The target was an EthD family protein from Acetobacteraceae, annotated for ethyl tert-butyl ether degradation; the sequence used may be a single domain of it. The binder was a minibinder of 71 residues. All structures and binding effects described here were computed by models, and none should be taken as an experimental result.

Target sequence: MLTRTAIYEGTIQDGREDEFFRRVRDELMPIWRDFPGLLSMRVQRRVSADTSARPIPMILEMDFANQAAIDALSSSPVRERAHAATLEVMKLFDGDFYHLVSEAL

Starting binder: GLSFDESKLKTERDFQRFVFHFVKKYGDNPTEETVEFLRRVVDAGKKKHKSPELRAFLDDMYRYLYEGFLR

The predicted pose of the binder on its target:
Amino acid sequence: MLTRTAIYEGTIQDGREDEFFRRVRDELMPIWRDFPGLLSMRVQRRVSADTSARPIPMILEMDFANQAAIDALSSSPVRERAHAATLEVMKLFDGDFYHLVSEAL
Amino acid sequence: GLSFDESKLKTERDFQRFVFHFVKKYGDNPTEETVEFLRRVVDAGKKKHKSPELRAFLDDMYRYLYEGFLR
Repeated sequence: MLTRTAIYEGTIQDGREDEFFRRVRDELMPIWRDFPGLLSMRVQRRVSADTSARPIPMILEMDFANQAAIDALSSSPVRERAHAATLEVMKLFDGDFYHLVSEAL
Repeated sequence: GLSFDESKLKTERDFQRFVFHFVKKYGDNPTEETVEFLRRVVDAGKKKHKSPELRAFLDDMYRYLYEGFLR
């Protein structure tokens, strides 16, 4: 089992944090739950961080059976919908996102 | 006009980040110039990198901007 983690690095526009997370919950999470091969998902809002930490207000974790299941997302039409919706919500966010894939020890 | 320095866009991450920020910046008011510029950047990224994940991302970003331009 592999976890694909999206790190959302940046700053939510001042005064828009509740709106940002409402849109993540209402507009992104339903699309993400439809990803083919998704076994489970965790969307996490930062509560605190060390002073030296990078500004990461949100982390998305998605579990898949293997790398082939992750690779299949590239050909999935739901991914296009997710990217379009992400781009709209991320207008409230000064930053971007990137991924890593990991396995439990 | 719009131009990009190919020496600064080398890795998959460079292209992903550049294209994402470009579409965030120009996506509310796309023009023929911004759409044509993004096409060139996406084509450069797809020539340099064969990763299906990156290529799908770049195509999705281009489609987003282009569809906004058509409105």

In the starting model, the binder laid helix 1 and helix 3 against the target, with helix 2 away from the interface. On helix 1, Phe20 packed on target residues Leu87, Met90, Asp96 and Phe97. Around it, Arg13 and Arg17 formed salt bridges with target Asp96, His21 packed on Gly95 and Asp96, and Lys24 hydrogen-bonded to the target backbone at Met90, Phe93 and Gly95. On helix 3, Glu53 formed a salt bridge with target Arg4, Arg63 formed one with Glu80, and Phe57, Asp60 and Met61 gathered around His83. Tyr64 covered Ala84, Leu87 and Glu88. The target surface was thus a greasy strip bordered by charges of both signs. This design was the first incumbent.

## Candidate 1: His21, Val23 and Glu53

The edits were His21→Arg, Val23→Ile and Glu53→Asp. In the incumbent, His21 packed on target Gly95 and Asp96 and hydrogen-bonded to Asp96, Val23 packed on Leu87, and Glu53 formed a salt bridge with Arg4. When placed in the incumbent, the three edits were predicted to shift binding to the target unfavorably, and by a large margin. The incumbent was kept. The model settled on no reliable placement, so no new contacts can be described. Aspartate keeps the charge of glutamate but is shorter, which may have weakened the reach to Arg4; the three effects cannot be separated.

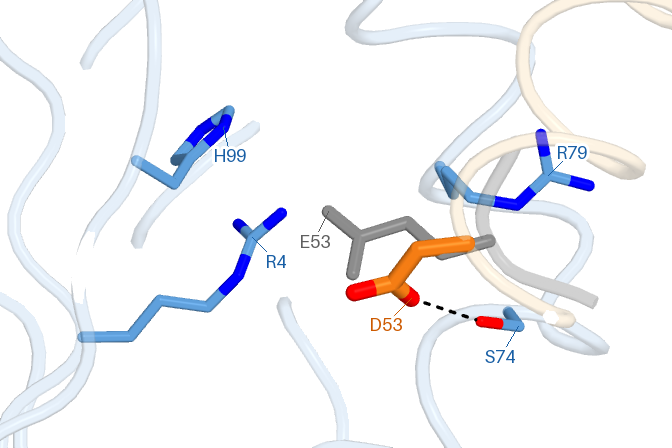
Close-up of the Glu53→Asp edit, with the old side chain in gray, the new one in orange and target residues Arg4, Ser74, Arg79 and His99 in blue. Throughout, dashed lines are the polar contacts of just the one model drawn; the discussion ignores those that don't recur across predictions.

## Candidate 2: His21 and Phe57

The edits were His21→Arg and Phe57→His. His21 had the contacts with Gly95 and Asp96 given above, and Phe57 packed on target His83. For this pair, predicted binding to the target was much lower, and the incumbent stayed. Arg21 did form a salt bridge with Asp96, and His57 still packed on His83, but Lys24 lost its hydrogen bond to the backbone of Met90. Arginine is larger than histidine, so it may have disturbed its surroundings even while satisfying Asp96.

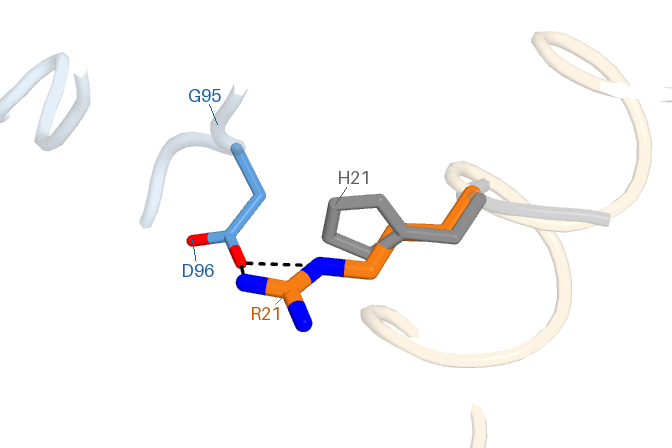
Close-up of the His21→Arg edit beside target residues Gly95 and Asp96.

## Candidate 3: Glu53 and Phe57

The edits were Glu53→Asp and Phe57→Glu. They replaced the partner of target Arg4 and the aromatic ring resting on His83. In this variant, modelled recognition of the target was far poorer than in the incumbent, which was retained. No dependable pose emerged. A likely contribution is that Glu57 put a charge where a nonpolar ring had packed, though the shorter Asp53 was changed at the same time.

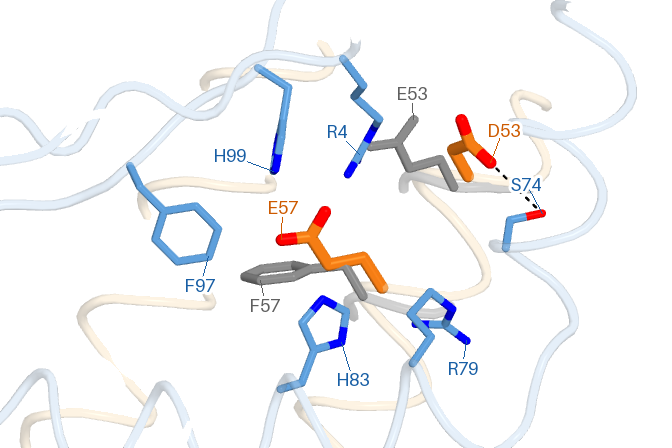
Close-up of the Glu53→Asp and Phe57→Glu edits, with target residues Arg4, Ser74, Arg79, His83, Phe97 and His99.

## Candidate 4: Glu53, Phe57 and Asp60

The edits, all on helix 3, were Glu53→Arg, Phe57→Met and Asp60→Glu. Glu53 paired with target Arg4 and Phe57 packed on His83. Asp60 packed on Glu80 and His83 and hydrogen-bonded to His83, despite sitting near the like charge of Glu80. Together in the binder, the edits were computed to weaken binding to the target strongly, and the incumbent was unchanged. The placement was again unreliable. Arg53 would have brought a positive charge towards the positive Arg4, a probable source of repulsion, but the other two edits may have contributed.

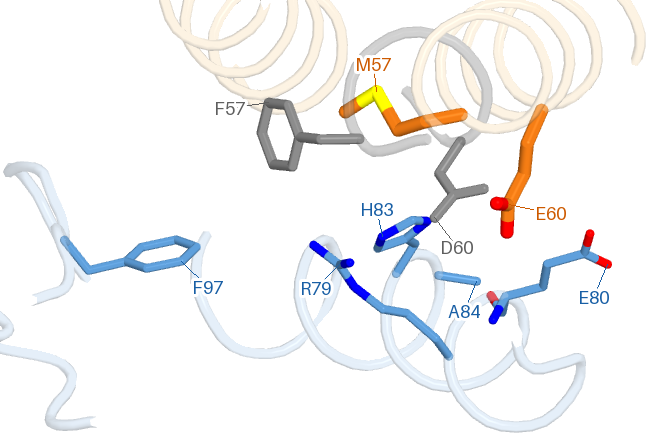
Close-up of the Asp60→Glu and Phe57→Met edits, with target residues Arg79, Glu80, His83, Ala84 and Phe97.

## Candidate 5: Arg63 and Gly68

The edits were Arg63→Ser and Gly68→Arg. Arg63 packed on target Glu80 and formed a salt bridge with it, while Gly68 had no steady contact with the target. For the binder carrying both, the association with the target was predicted to be favored over the incumbent, and this design became the new incumbent. Ser63 kept only a marginal contact with Glu80, whereas Arg68 formed a salt bridge with Glu88. The positive charge was in effect moved from one target glutamate to another, and the new pairing may have been the more useful one.

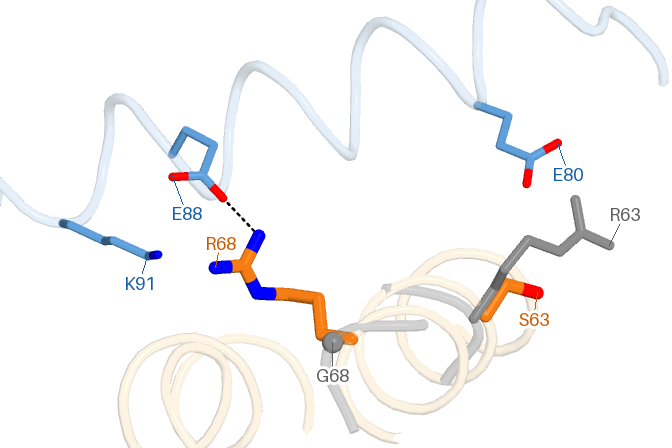
Close-up of the Arg63→Ser and Gly68→Arg edits near target residues Glu80, Glu88 and Lys91.

## Candidate 6: Phe20, Lys24 and Ala56

The edits were Phe20→Glu, Lys24→Ile and Ala56→Glu. Phe20 packed on target Leu87, Met90, Asp96 and Phe97. Lys24 packed on Met90 and hydrogen-bonded to the backbone of Met90, Phe93 and Gly95. Ala56 packed on Ser74 and Arg79. Versus the incumbent, this variant was, by prediction, probably much the weaker binder, so nothing was carried forward. No trustworthy pose was obtained. Glu20 would have placed a negative charge among nonpolar residues and near Asp96, a plausible reason, though not one isolated from the other edits.

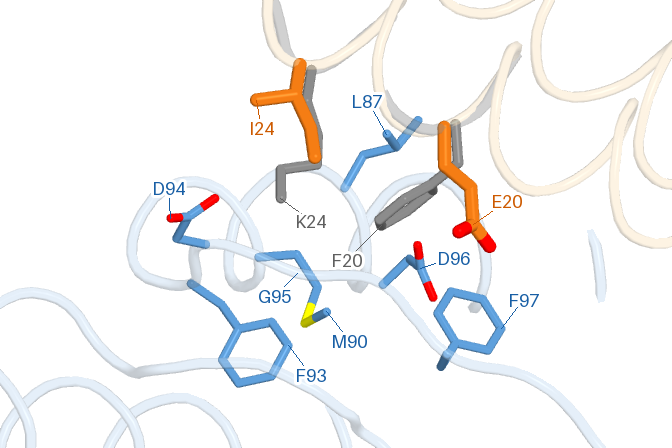
Close-up of the Phe20→Glu and Lys24→Ile edits, with the variant laid onto the earlier design's pose and target residues Leu87, Met90, Phe93, Asp94, Gly95, Asp96 and Phe97 drawn.

## Candidate 7: Lys10 and Val42

The edits were Lys10→Arg, in a loop, and Val42→Ile, on helix 2. Neither old residue had a steady contact with the target. When placed in the incumbent, the pair was predicted to shift binding to the target favorably, and it was carried forward in a new incumbent. Neither new side chain touched the target. Elsewhere, Tyr64 gained packing on target Glu88 and a hydrogen bond to Lys91. Both edits were conservative in charge or polarity, and the contacts do not show how they could have produced the gain.

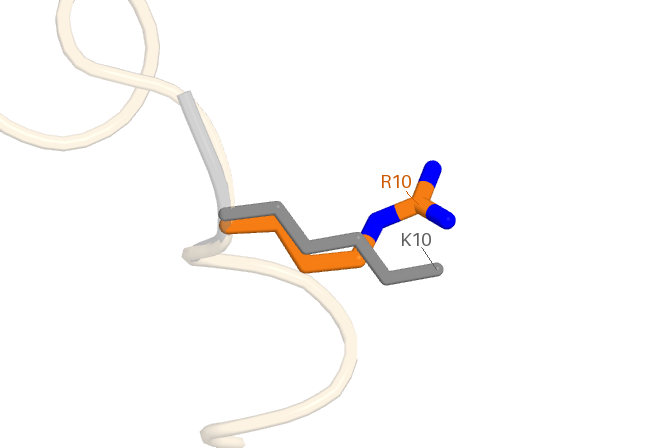
Close-up of the Lys10→Arg edit, where no target residue is close enough to be drawn.

## Candidate 8: Phe20 and Asp60

The edits were Phe20→Leu and Asp60→Glu. Phe20 filled the same patch of Leu87, Met90, Asp96 and Phe97. Asp60 now formed a salt bridge with target Arg79 as well as contacting Glu80 and His83. For this pair, predicted binding to the target was much lower, and the incumbent stood. The model gave no reliable placement. Leucine is nonpolar but lacks an aromatic ring, so the patch may have been less well filled; Glu60, longer than aspartate, may also have mattered.

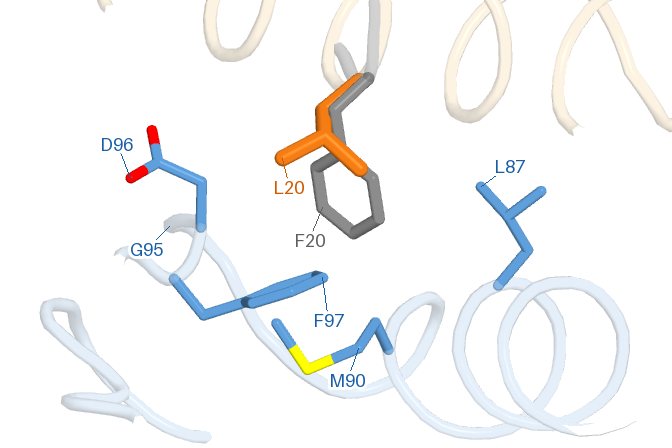
Close-up of the Phe20→Leu edit, with the variant laid onto the earlier design's pose and target residues Leu87, Met90, Gly95, Asp96 and Phe97 drawn.

## Candidate 9: Pro52, Leu54 and Phe69

The edits, all on helix 3, were Pro52→Ala, Leu54→Phe and Phe69→Tyr. Pro52 only grazed target Ser74, and the other two had no steady target contact. In this variant, modelled recognition of the target was improved over the incumbent, and the design replaced it. Ala52 still grazed Ser74, while Phe54 and Tyr69 remained clear of the target. The contacts therefore leave the improvement unexplained, and no single edit can be credited.

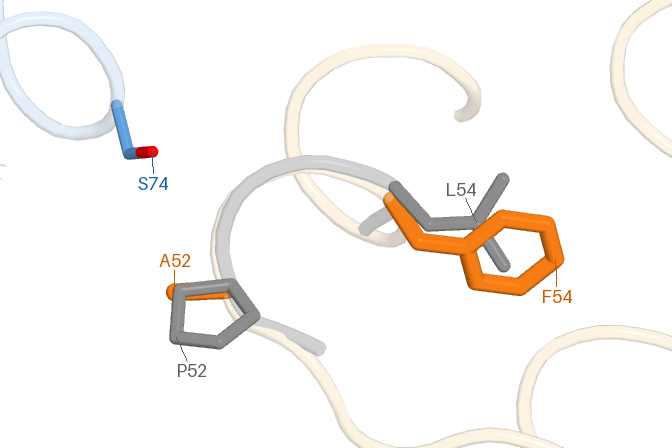
Close-up of the Pro52→Ala and Leu54→Phe edits near target residue Ser74.

## Candidate 10: Arg13 and Lys24

The edits, both on helix 1, were Arg13→Lys and Lys24→Arg. Arg13 formed a salt bridge with target Asp96 and packed on Tyr98. Lys24 hydrogen-bonded to the backbone of Met90, Phe93 and Gly95 and packed on Met90 and Lys91. Together in the binder, they were computed to weaken binding to the target strongly, and the incumbent was kept. No dependable pose resulted. Since both edits preserved positive charge, charge alone apparently did not suffice, and side-chain size may have mattered.

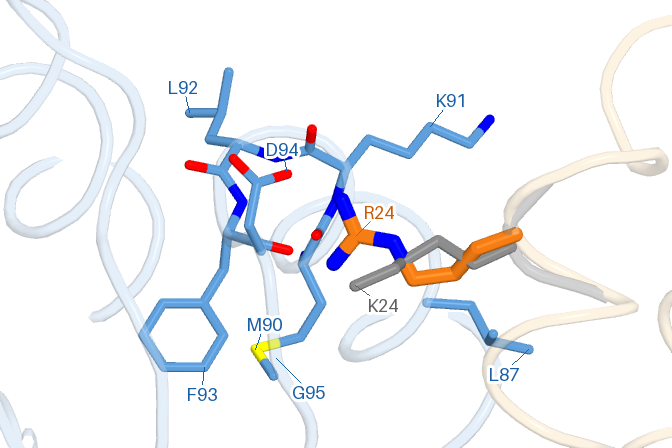
Close-up of the Lys24→Arg edit, with the variant laid onto the earlier design's pose and target residues Leu87, Met90, Lys91, Leu92, Phe93, Asp94 and Gly95 drawn.

## Candidate 11: Arg13 and Met61

The edits were Arg13→Met and Met61→Phe. Arg13 had the contacts just described, and Met61 packed on target His83 and Leu87. For the binder carrying both, the association with the target was predicted to be strongly disfavored relative to the incumbent, which remained. Met13 still packed on Tyr98 and Phe61 on His83 and Leu87, but the salt bridge to Asp96 was gone. Phe20 lost packing on Asp96, His21 lost packing on Gly95, and Lys24 lost its hydrogen bond to the Gly95 backbone. Two gains, a hydrogen bond from His21 to the Gly95 backbone and packing of Phe57 on Phe97, did not compensate. The uncharged Met13 probably left Asp96 less well paired.

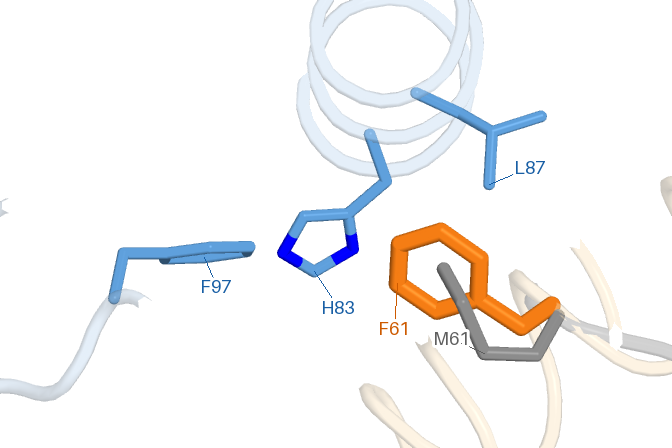
Close-up of the Met61→Phe edit near target residues His83, Leu87 and Phe97.

## Candidate 12: Phe20, Glu53 and Asp60

The edits were Phe20→Val, Glu53→Asp and Asp60→Asn. They altered the nonpolar packing of Phe20, the salt bridge of Glu53 to target Arg4, and the contacts of Asp60 with Arg79, Glu80 and His83. Versus the incumbent, this variant was, by prediction, probably much the weaker binder, and it was set aside. Its placement was not reliable. Valine is much smaller than phenylalanine and may have left the patch underfilled, but three contact positions changed together.

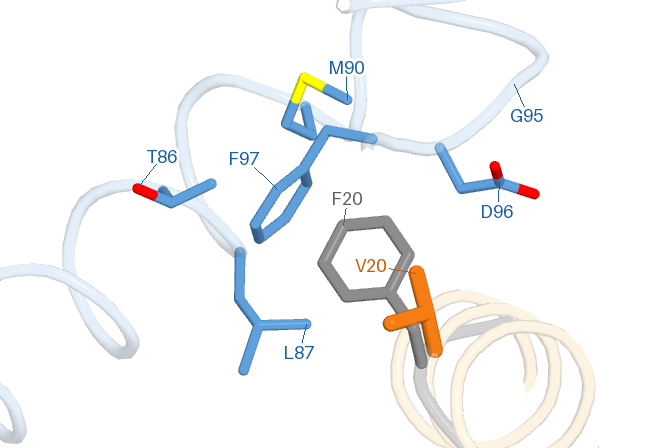
Close-up of the Phe20→Val edit, with the variant laid onto the earlier design's pose and target residues Thr86, Leu87, Met90, Gly95, Asp96 and Phe97 drawn.

## Candidate 13: Arg13, His21 and Tyr64

The edits were Arg13→Val, His21→Asn and Tyr64→Lys. Arg13 and His21 both engaged target Asp96, while Tyr64 packed on Ala84, Leu87 and Glu88 and hydrogen-bonded to Glu88. When placed in the incumbent, the edits were predicted to shift binding to the target unfavorably, again by a large margin, and the incumbent held. No firm pose was found. Val13 cannot offer Asp96 a positive charge, which is one likely cause among several.

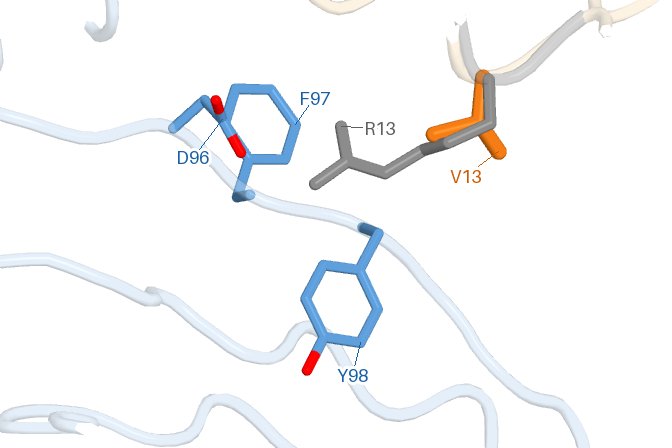
Close-up of the Arg13→Val edit, with the variant laid onto the earlier design's pose and target residues Asp96, Phe97 and Tyr98 drawn.

## Candidate 14: Phe20, Glu53 and Tyr64

The edits were Phe20→Tyr, Glu53→Asp and Tyr64→Asn. The old residues packed on the Leu87, Met90, Asp96 and Phe97 patch, paired with target Arg4, and covered Ala84, Leu87 and Glu88, respectively. For this combination, predicted binding to the target was much lower, and the incumbent was unchanged. The pose was not dependable. Asn64 is smaller than tyrosine and has no aromatic ring, so packing there was probably reduced; the share of the other edits is unknown.

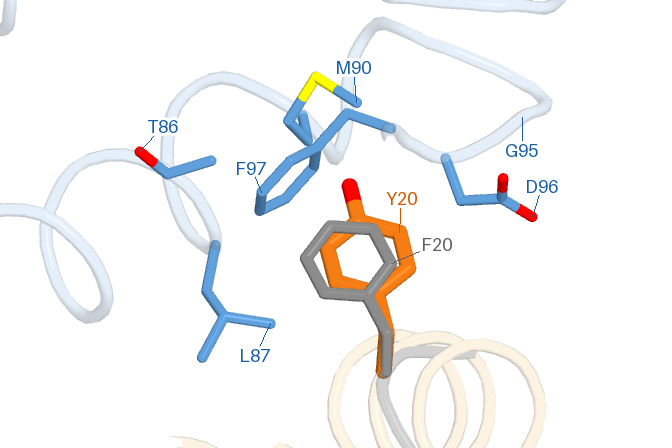
Close-up of the Phe20→Tyr edit, with the variant laid onto the earlier design's pose and target residues Thr86, Leu87, Met90, Gly95, Asp96 and Phe97 drawn.

## Candidate 15: Ala56 and Ser63

The edits were Ala56→Pro and Ser63→Asn. Ala56 packed on target Ser74 and Arg79, and Ser63 only brushed Glu80. In this variant, modelled recognition of the target was poorer than in the incumbent, which was kept. Pro56 packed on Arg79 but no longer on Ser74. Asn63 gained a hydrogen bond to Glu80, and the backbone of Ala52 gained one to Ser74. The bulkier proline may have fitted less well than alanine, at a cost the new hydrogen bonds did not repay.

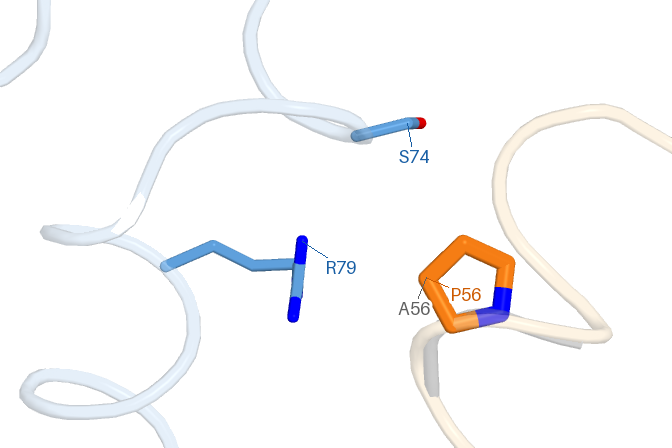
Close-up of the Ala56→Pro edit near target residues Ser74 and Arg79.

## Candidate 16: Ala52 and Arg68

The edits were Ala52→Pro and Arg68→Gly, each restoring the starting residue. Ala52 grazed target Ser74, and Arg68 formed a salt bridge with Glu88. Together in the binder, they were computed to weaken binding to the target, and the incumbent was not replaced. Pro52 grazed Ser74 as before, but Gly68 made no steady contact, and Arg17 lost its packing on Asp96. Loss of the charge pairing with Glu88 is the likeliest reason visible in the contacts.

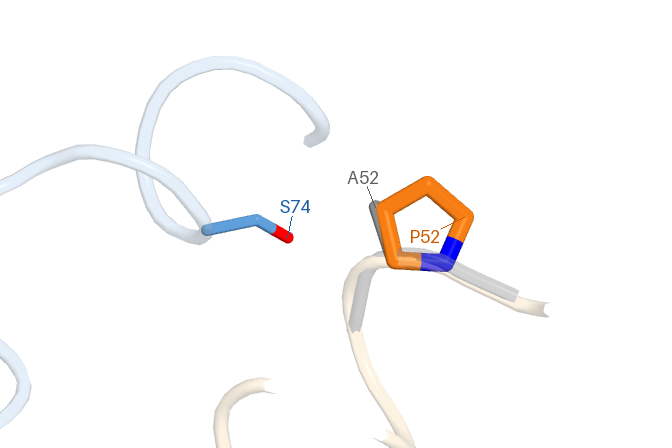
Close-up of the Ala52→Pro edit near target residue Ser74.

## The final design

The best design overall was candidate 9, which also carried the edits of candidates 5 and 7. It was predicted to bind far better than the starting design, with a confidently modelled interface.

Final binder: GLSFDESKLRTERDFQRFVFHFVKKYGDNPTEETVEFLRRVIDAGKKKHKSAEFRAFLDDMYSYLYERYLR

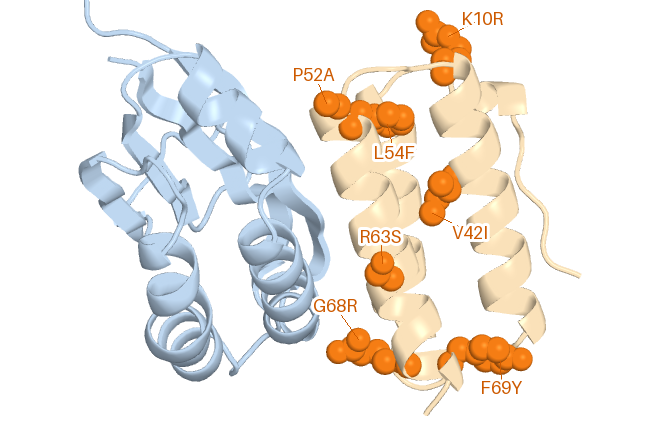
The whole final complex, with the target in pale blue, the binder in pale orange and the side chains that differ from the start shown as orange spheres.

## What this target asks of a binder

The predictions favor keeping Phe20 against target Leu87, Met90, Asp96 and Phe97. Glutamate, leucine, valine and tyrosine all appeared in much weaker candidates, which points to a large, nonpolar aromatic side chain, although other edits were always present. Near target Asp96, they favor Arg13 and His21; lysine, methionine and valine at 13, and arginine and asparagine at 21, all accompanied large losses. Lys24, which reaches the target backbone, is best left as lysine on present evidence.

On helix 3, the predictions favor Glu53 opposite target Arg4, Phe57 on His83, Asp60 between Arg79 and His83, and Tyr64 over Ala84, Leu87 and Glu88. Even aspartate for Glu53 and glutamate for Asp60 occurred only in much weaker candidates, so matching charge was no safeguard. A small residue such as Ala56 seems to suit the surface by Ser74 and Arg79. A positive side chain at 68, facing Glu88, is supported by a gain when it was introduced and a loss when it was removed, each time alongside another edit.

What to avoid, then, is charge in the nonpolar patch, positive charge facing Arg4, and several simultaneous changes at contact positions. Edits away from the interface, or at its margin, accompanied two of the three predicted improvements, for reasons the contacts do not reveal.